Target: helix-turn-helix domain-containing protein from Segatella copri

Target sequence: MECVEDNACLELQDEELDDKKETLQSLRSERRQKIVREKLDEWCAAKGYRDTSLNMITLSRSLNISRYELSRYLSSCLNTTFRPWLAEVRFEAAKKMMLDNPDFGNDIISAECGFSSRTHLYRMFKEKEGCSPTAWREKNC

Starting binder sequence: NSYKEELEIYLQKESDIILEFLNQPEIKEKISKKLGFEDEEEVNEFIDEVDEFLEKEIKELVQ

Modelled complex:
Amino acid sequence: MECVEDNACLELQDEELDDKKETLQSLRSERRQKIVREKLDEWCAAKGYRDTSLNMITLSRSLNISRYELSRYLSSCLNTTFRPWLAEVRFEAAKKMMLDNPDFGNDIISAECGFSSRTHLYRMFKEKEGCSPTAWREKNC
Amino acid sequence: NSYKEELEIYLQKESDIILEFLNQPEIKEKISKKLGFEDEEEVNEFIDEVDEFLEKEIKELVQ
Repeated sequence: MECVEDNACLELQDEELDDKKETLQSLRSERRQKIVREKLDEWCAAKGYRDTSLNMITLSRSLNISRYELSRYLSSCLNTTFRPWLAEVRFEAAKKMMLDNPDFGNDIISAECGFSSRTHLYRMFKEKEGCSPTAWREKNC
Repeated sequence: NSYKEELEIYLQKESDIILEFLNQPEIKEKISKKLGFEDEEEVNEFIDEVDEFLEKEIKELVQ
């Protein structure tokens, strides 16, 4: 009876240890996610997306995190991968710049938001909004 | 198990070496000329496609 009770007690202690380990792992993951989010927010505020030479290697290096940690953050927290994510960041920056600067032409918007050309900017707007950047500006600015 | 984790880390380090080689400016220029790219964004998109391919293959190998 004591041996059976001791075995049941050990099993309950094992479950509590497993729960505590899972909780600690979750806290570590949330801490790492916060660090990556803060690094990406700072990078965006510094207009890092303007760099037309950007790739996964150069971004991860500039943030001082591994490519795998960056990839994991994008997939787990944002449900995306690097290139669609970058396209979205640049696209949102372009819309904001157009709204804030009605006098900027598409060549300025393209250069300031990291598009390789006005043609690249045009393709992005067609994909995301179904219209040209000029048409979008006329409807929204 | 720990062997799968060690294999994954090893393959990730090998992947890093491949990607660092491709990211050298002189290698990017050769890639661009060979593949007919006109701007730097195209070669960087290609490198990111290789990066994503390698990550996928590593995950499949260690599962």

Every structure and binding outcome described here was computed, and none was measured in an experiment.

## Round 1: positions 19 and 55

The starting binder received isoleucine in place of Leu19 and threonine in place of Glu55, and the modelled interface deteriorated sharply. Leu19 had rested against target Ile57, while Glu55 had touched target Tyr68 and hydrogen-bonded to Ser71. The variant could not be placed reliably on the target, and neither mutation could be singled out.

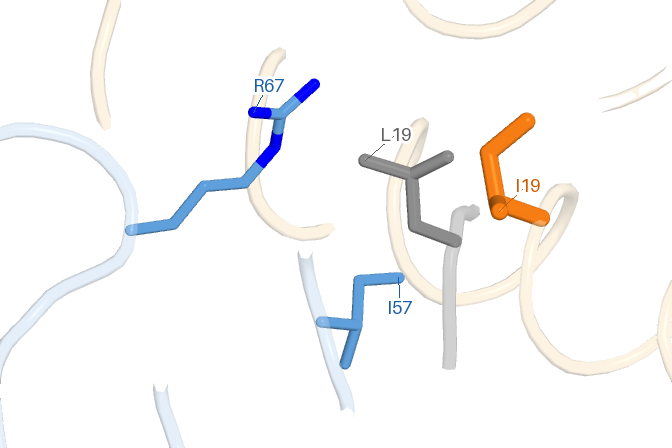
Isoleucine (orange) in place of binder Leu19 (gray), with target Ile57 and Arg67 (blue). Dashes in these pictures mark polar contacts in a single prediction; only those that persist from model to model count as bonds in the text.

## Round 2: positions 48 and 51

Glutamine in place of Asp48 and valine in place of Asp51, both in the binder's third helix, were predicted to impair binding severely. Asp48 had formed a salt bridge with target Arg83, hydrogen-bonded to the Met56 backbone and packed against Asn55 and Phe82. Asp51 had paired with target Arg67. No dependable pose emerged, plausibly because both arginines lost an acidic partner.

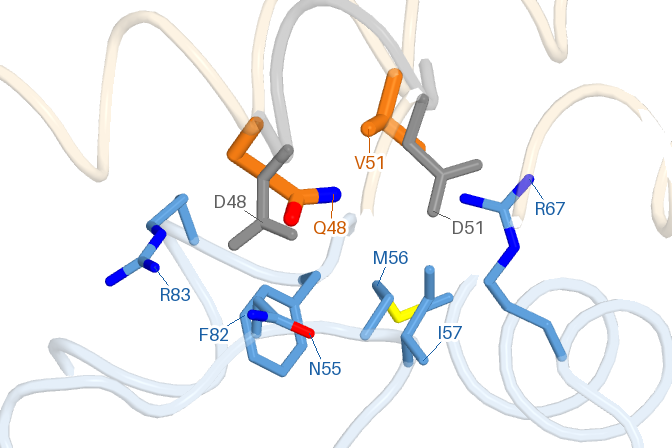
Glutamine and valine in place of binder Asp48 and Asp51, with target Asn55, Met56, Arg67, Phe82 and Arg83.

## Round 3: positions 28 and 48

Glutamate in place of both Lys28 and Asp48 of the binder was predicted to be highly damaging. Lys28, in the second helix, had only grazed target Ser53 and Asn55. Glutamate at 48 kept the charge, though its extra length might fit poorly by the target's Met56 backbone. With two mutations and an uncertain pose, that remained conjecture.

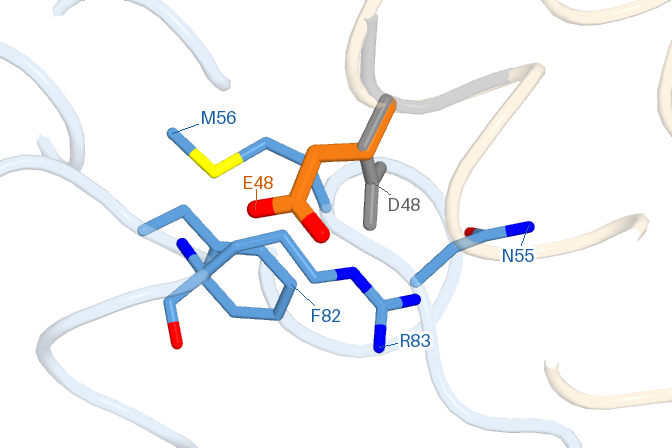
Glutamate in place of binder Asp48, overlaid on the earlier pose, with target Asn55, Met56, Phe82 and Arg83.

## Round 4: position 19

On its own, isoleucine in place of Leu19 in the binder's first helix was predicted to impair binding. It still met target Ile57, and binder Glu20 and Glu52 gained contacts with target Ile57 and Thr81, respectively. The contacts did not explain the decline, although isoleucine branches closer to the backbone and may suit this helical site less well.

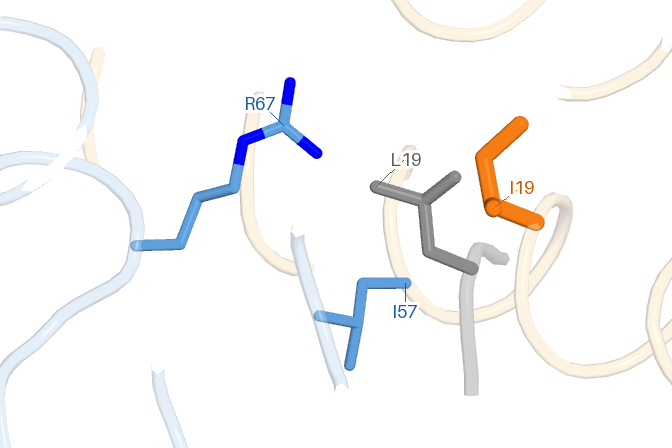
Isoleucine in place of binder Leu19, beside target Ile57 and Arg67.

## Round 5: position 59

With phenylalanine in place of Lys59, late in the binder's third helix, the modelled interface deteriorated. Neither side chain held a consistent contact with the target, so the cause was unclear.

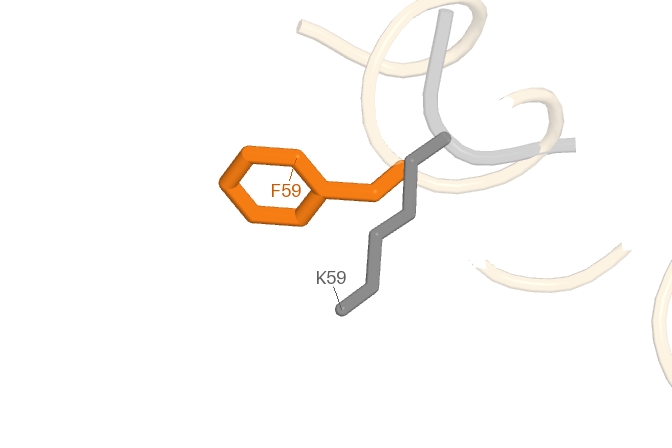
Phenylalanine in place of binder Lys59, with no target residue near enough to draw.

## Round 6: positions 10 and 14

Phenylalanine in place of Tyr10 and lysine in place of Glu14 were predicted to be tolerated, leaving the binder about level. These first-helix positions made no lasting target contact before or after, which may be why losing a hydroxyl and reversing a charge mattered little. The starting design remained the current lead.

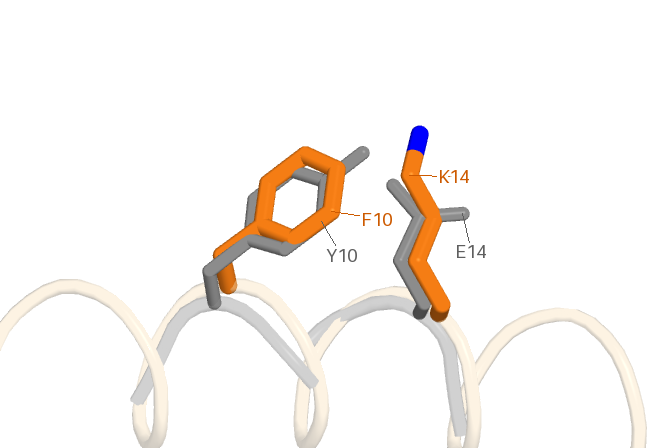
Phenylalanine and lysine in place of binder Tyr10 and Glu14, with no target residue near enough to draw.

## Round 7: positions 40 and 44

The binder's third helix took tyrosine in place of Glu40 and serine in place of Asn44, a pair predicted to impair binding greatly. Glu40 had hydrogen-bonded to target Ser53, and Asn44 to the target's Ser53 backbone and Asn55. The variant had no convincing pose. Serine may have been too short for this polar network, or tyrosine too bulky.

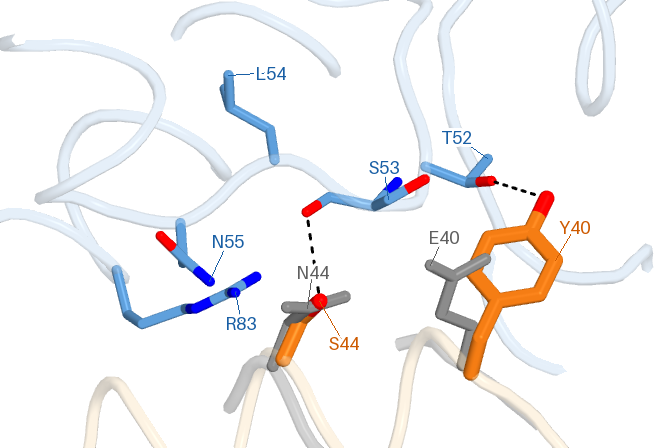
Tyrosine and serine in place of binder Glu40 and Asn44, with target Thr52, Ser53, Leu54, Asn55 and Arg83.

## Round 8: position 28

Glutamate in place of binder Lys28, now alone, made the modelled interface deteriorate drastically. Lysine's faint contact with target Ser53 and Asn55 hardly accounted for the loss of a reliable pose, though its charge may matter in so acidic a binder. Because this mutation sufficed, round 3 could not be read as a verdict on Glu48.

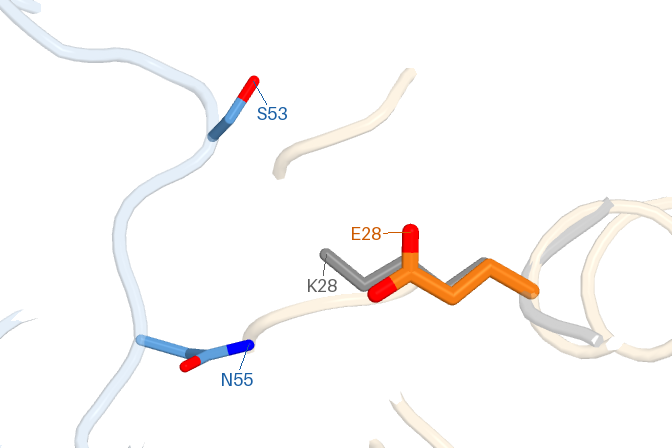
Glutamate in place of binder Lys28, overlaid on the earlier pose, with target Ser53 and Asn55.

## Round 9: positions 12 and 45

Lysine in place of both Gln12 and Glu45 of the binder was predicted to be advantageous. Position 12, in the first helix, still lay against target Tyr68, and position 45, in the third, against target Arg83. These unchanged contacts offered no explanation, though reducing the binder's net negative charge may have helped. Both mutations entered the current lead.

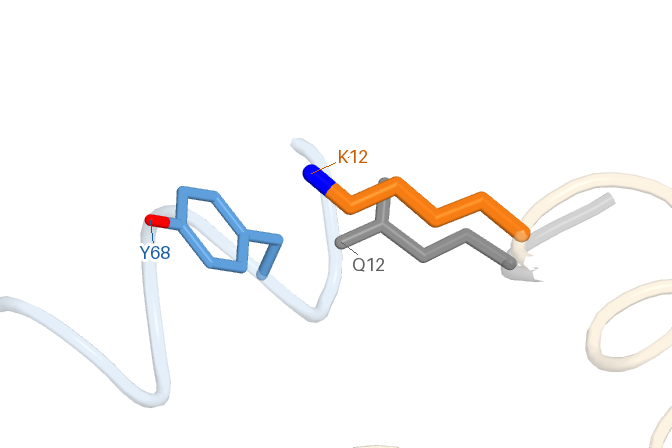
Lysine in place of binder Gln12, beside target Tyr68.

## Round 10: position 59

Phenylalanine in place of binder Lys59 was tried on the new background, where it was predicted to improve binding and was kept. The ring still had no stable target partner. Elsewhere, binder Asp39 gained a salt bridge to target Arg123, and binder Glu40 a hydrogen bond to target Thr52. The contrast with round 5 suggested an indirect effect that depended on the rest of the sequence.

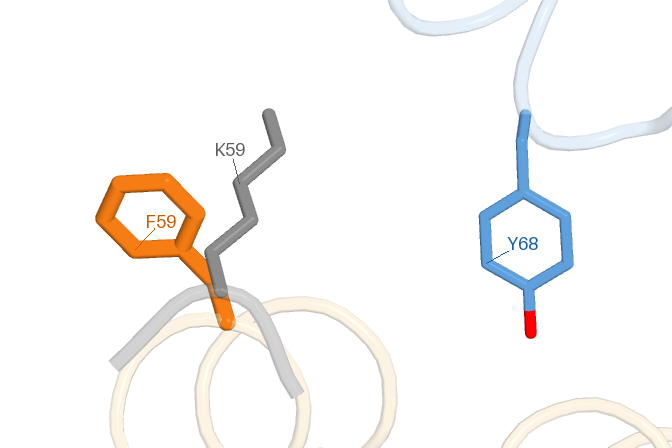
Phenylalanine in place of binder Lys59, with target Tyr68.

## Round 11: position 19

When the current lead received isoleucine in place of Leu19, the modelled interface deteriorated greatly. Isoleucine touched target Ile57 and Arg67, but the salt bridge from binder Asp39 to target Arg123 disappeared. Leucine had now fared better on two backgrounds, suggesting that shape mattered here as well as hydrophobicity.

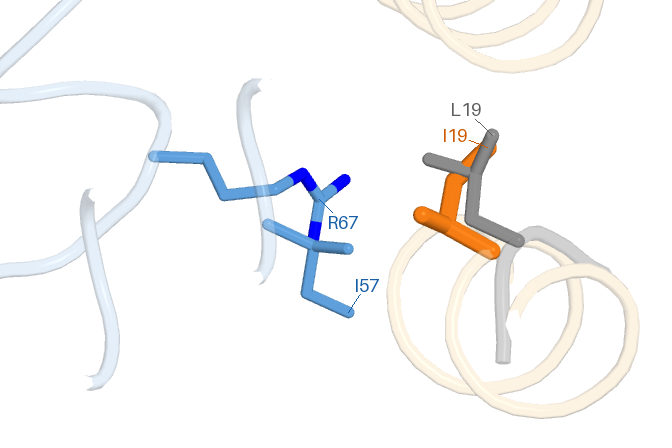
Isoleucine in place of binder Leu19, near target Ile57 and Arg67.

## Round 12: positions 12 and 55

Glutamine in place of both Lys12 and Glu55 of the binder was predicted to be damaging. Gln12 kept the contact with target Tyr68, but Gln55 lost the hydrogen bond to target Ser71 and only skimmed that area. Binder Glu40 also lost its bond to target Thr52. New contacts, including a salt bridge from binder Glu41 to target Arg90, apparently did not compensate.

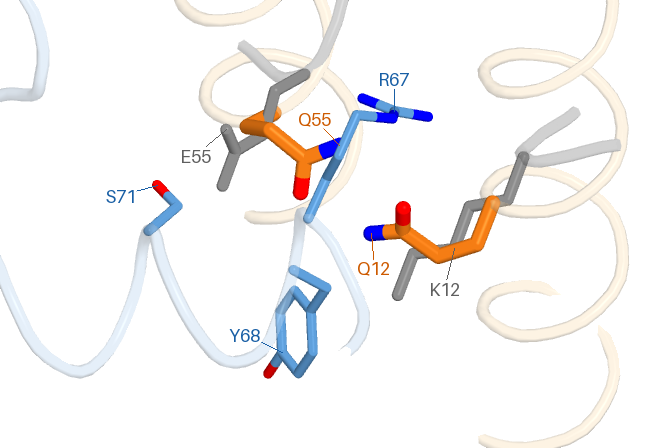
Glutamine in place of binder Lys12 and Glu55, with target Arg67, Tyr68 and Ser71.

## Round 13: positions 12 and 55

With phenylalanine in place of binder Lys12 and threonine in place of Glu55, the modelled interface improved, and this variant became the current lead. Where lysine had met only target Tyr68, Phe12 also reached Arg67 and Ser71, which binder Thr55 merely brushed. The pose shifted, and binder Glu8 gained a hydrogen bond to target Tyr68 and a salt bridge to Arg72. Binder Asp39 lost its links to target Ser116 and Arg123, and binder Glu40 its bond to target Thr52.

A broad aromatic ring may cover this target helix better, with the smaller threonine leaving it room, but neither mutation was tested alone.

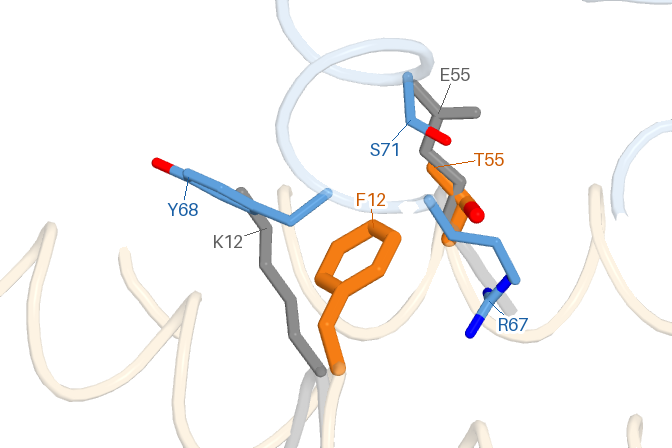
Phenylalanine and threonine in place of binder Lys12 and Glu55, with the old binder overlaid on the new pose beside target Arg67, Tyr68 and Ser71.

## Round 14: positions 44 and 59

Phenylalanine in place of binder Asn44, together with tyrosine in place of Phe59, was predicted to impair binding severely. Phe44 leaned on target Ser53 but could not replace asparagine's hydrogen bonds to that residue's backbone and to Asn55. In the shifted pose, Phe59 had packed against target Ser71, Arg72 and Ser75; Tyr59 hydrogen-bonded to Ser71 and packed only against Arg72. Losing Asn44's bonds was a plausible cause, consistent with round 7, though both rounds included a second mutation.

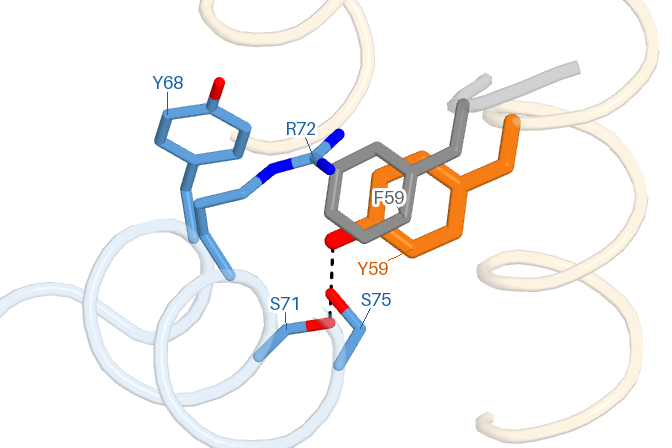
Tyrosine in place of binder Phe59, with target Tyr68, Ser71, Arg72 and Ser75.

## Round 15: positions 20 and 51

The binder next carried tryptophan in place of both Glu20 and Asp51, which was predicted to be highly damaging. Glu20 had lightly touched target Ile57 and Arg61, whereas Asp51 had sat against target Met56 and paired with Arg67. No trustworthy pose was found. As in round 2, removing that salt bridge may have contributed, as may crowding by the large rings.

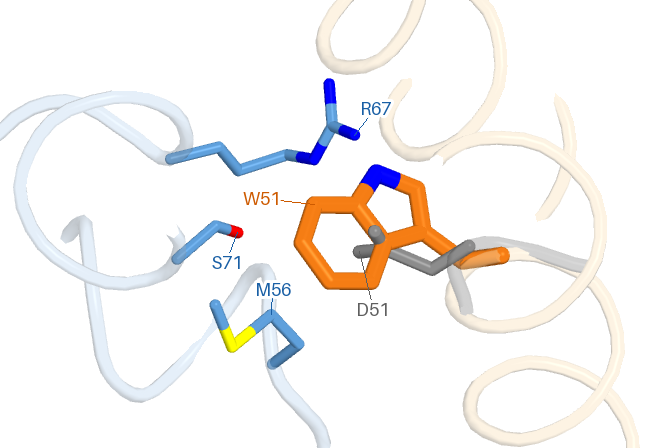
Tryptophan in place of binder Asp51, overlaid on the earlier pose, with target Met56, Arg67 and Ser71.

## Round 16: positions 8 and 40

With arginine in place of binder Glu8 and aspartate in place of Glu40, the modelled interface deteriorated. Arg8 still touched target Tyr68 but lost the hydrogen bond to it and the salt bridge to target Arg72, which paired with binder Glu5 instead. Asp40 preserved the hydrogen bond to target Ser53, making the charge reversal the likelier, though unproven, cause.

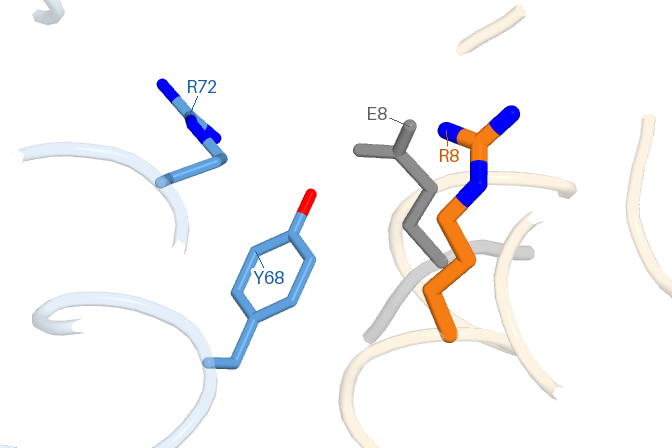
Arginine in place of binder Glu8, with target Tyr68 and Arg72.

## Round 17: positions 12 and 59

Glutamine in place of Phe12 and lysine in place of Phe59 restored two of the binder's original residues and were predicted to impair binding greatly. Gln12 reached only target Tyr68, Lys59 had no persistent partner, and binder Glu8 lost its hold on target Tyr68 and Arg72. One or both rings probably supported the shifted pose.

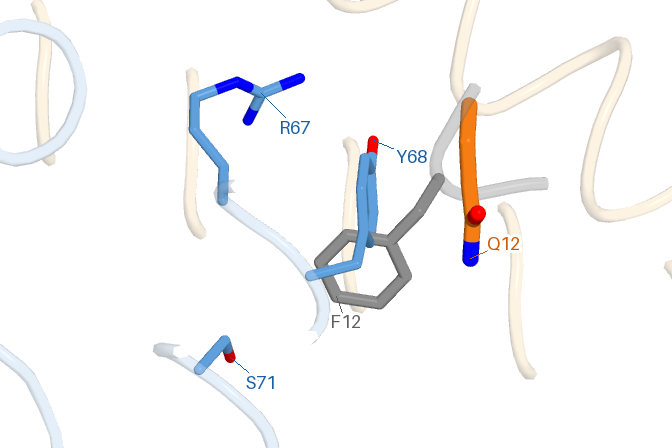
Glutamine in place of binder Phe12, with target Arg67, Tyr68 and Ser71.

## What the predictions favored

The best design came from round 13: NSYKEELEIYLFKESDIILEFLNQPEIKEKISKKLGFEDEEEVNKFIDEVDEFLTKEIFELVQ

It carried phenylalanine in place of Gln12 and Lys59, lysine in place of Glu45 and threonine in place of Glu55. Its interface was modelled with confidence, and its predicted binding was far better than the starting design's.

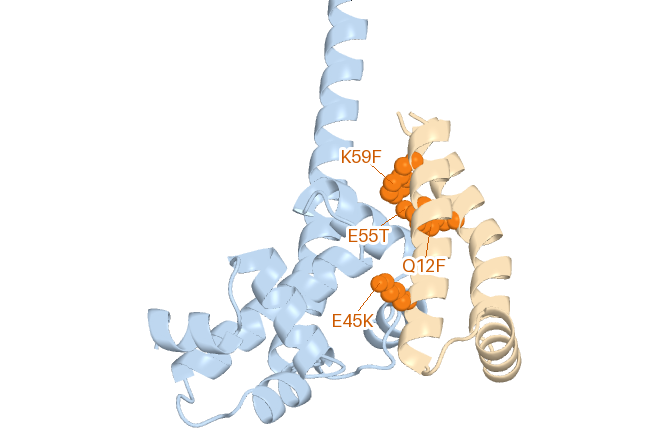
The final complex, with the target pale blue, the binder pale orange and side chains that differ from the start as orange spheres.

The predictions favored acidic binder residues facing the target's arginines: Asp48 at Arg83, Asp16 and Asp51 at Arg67, and Glu8 at Arg72. Along the target's Ser53 to Asn55 loop, they favored hydrogen-bonding side chains, supplied by binder Asn23, Glu40 and Asn44. The preferred nonpolar packing came from binder Leu19 against target Ile57, and from phenylalanines at binder positions 12 and 59 along the target helix spanning Arg67 to Ser75.

In the binder, the predictions disfavored isoleucine at 19 and glutamate at 28, each tested alone. Paired mutations that removed Glu8, Asn44, Asp48 or Asp51 also fared poorly, though individual blame was less certain. Context mattered too: Phe59 was predicted to help only after positions 12 and 45 had changed, and Thr55 appeared in an improved design only alongside both phenylalanines.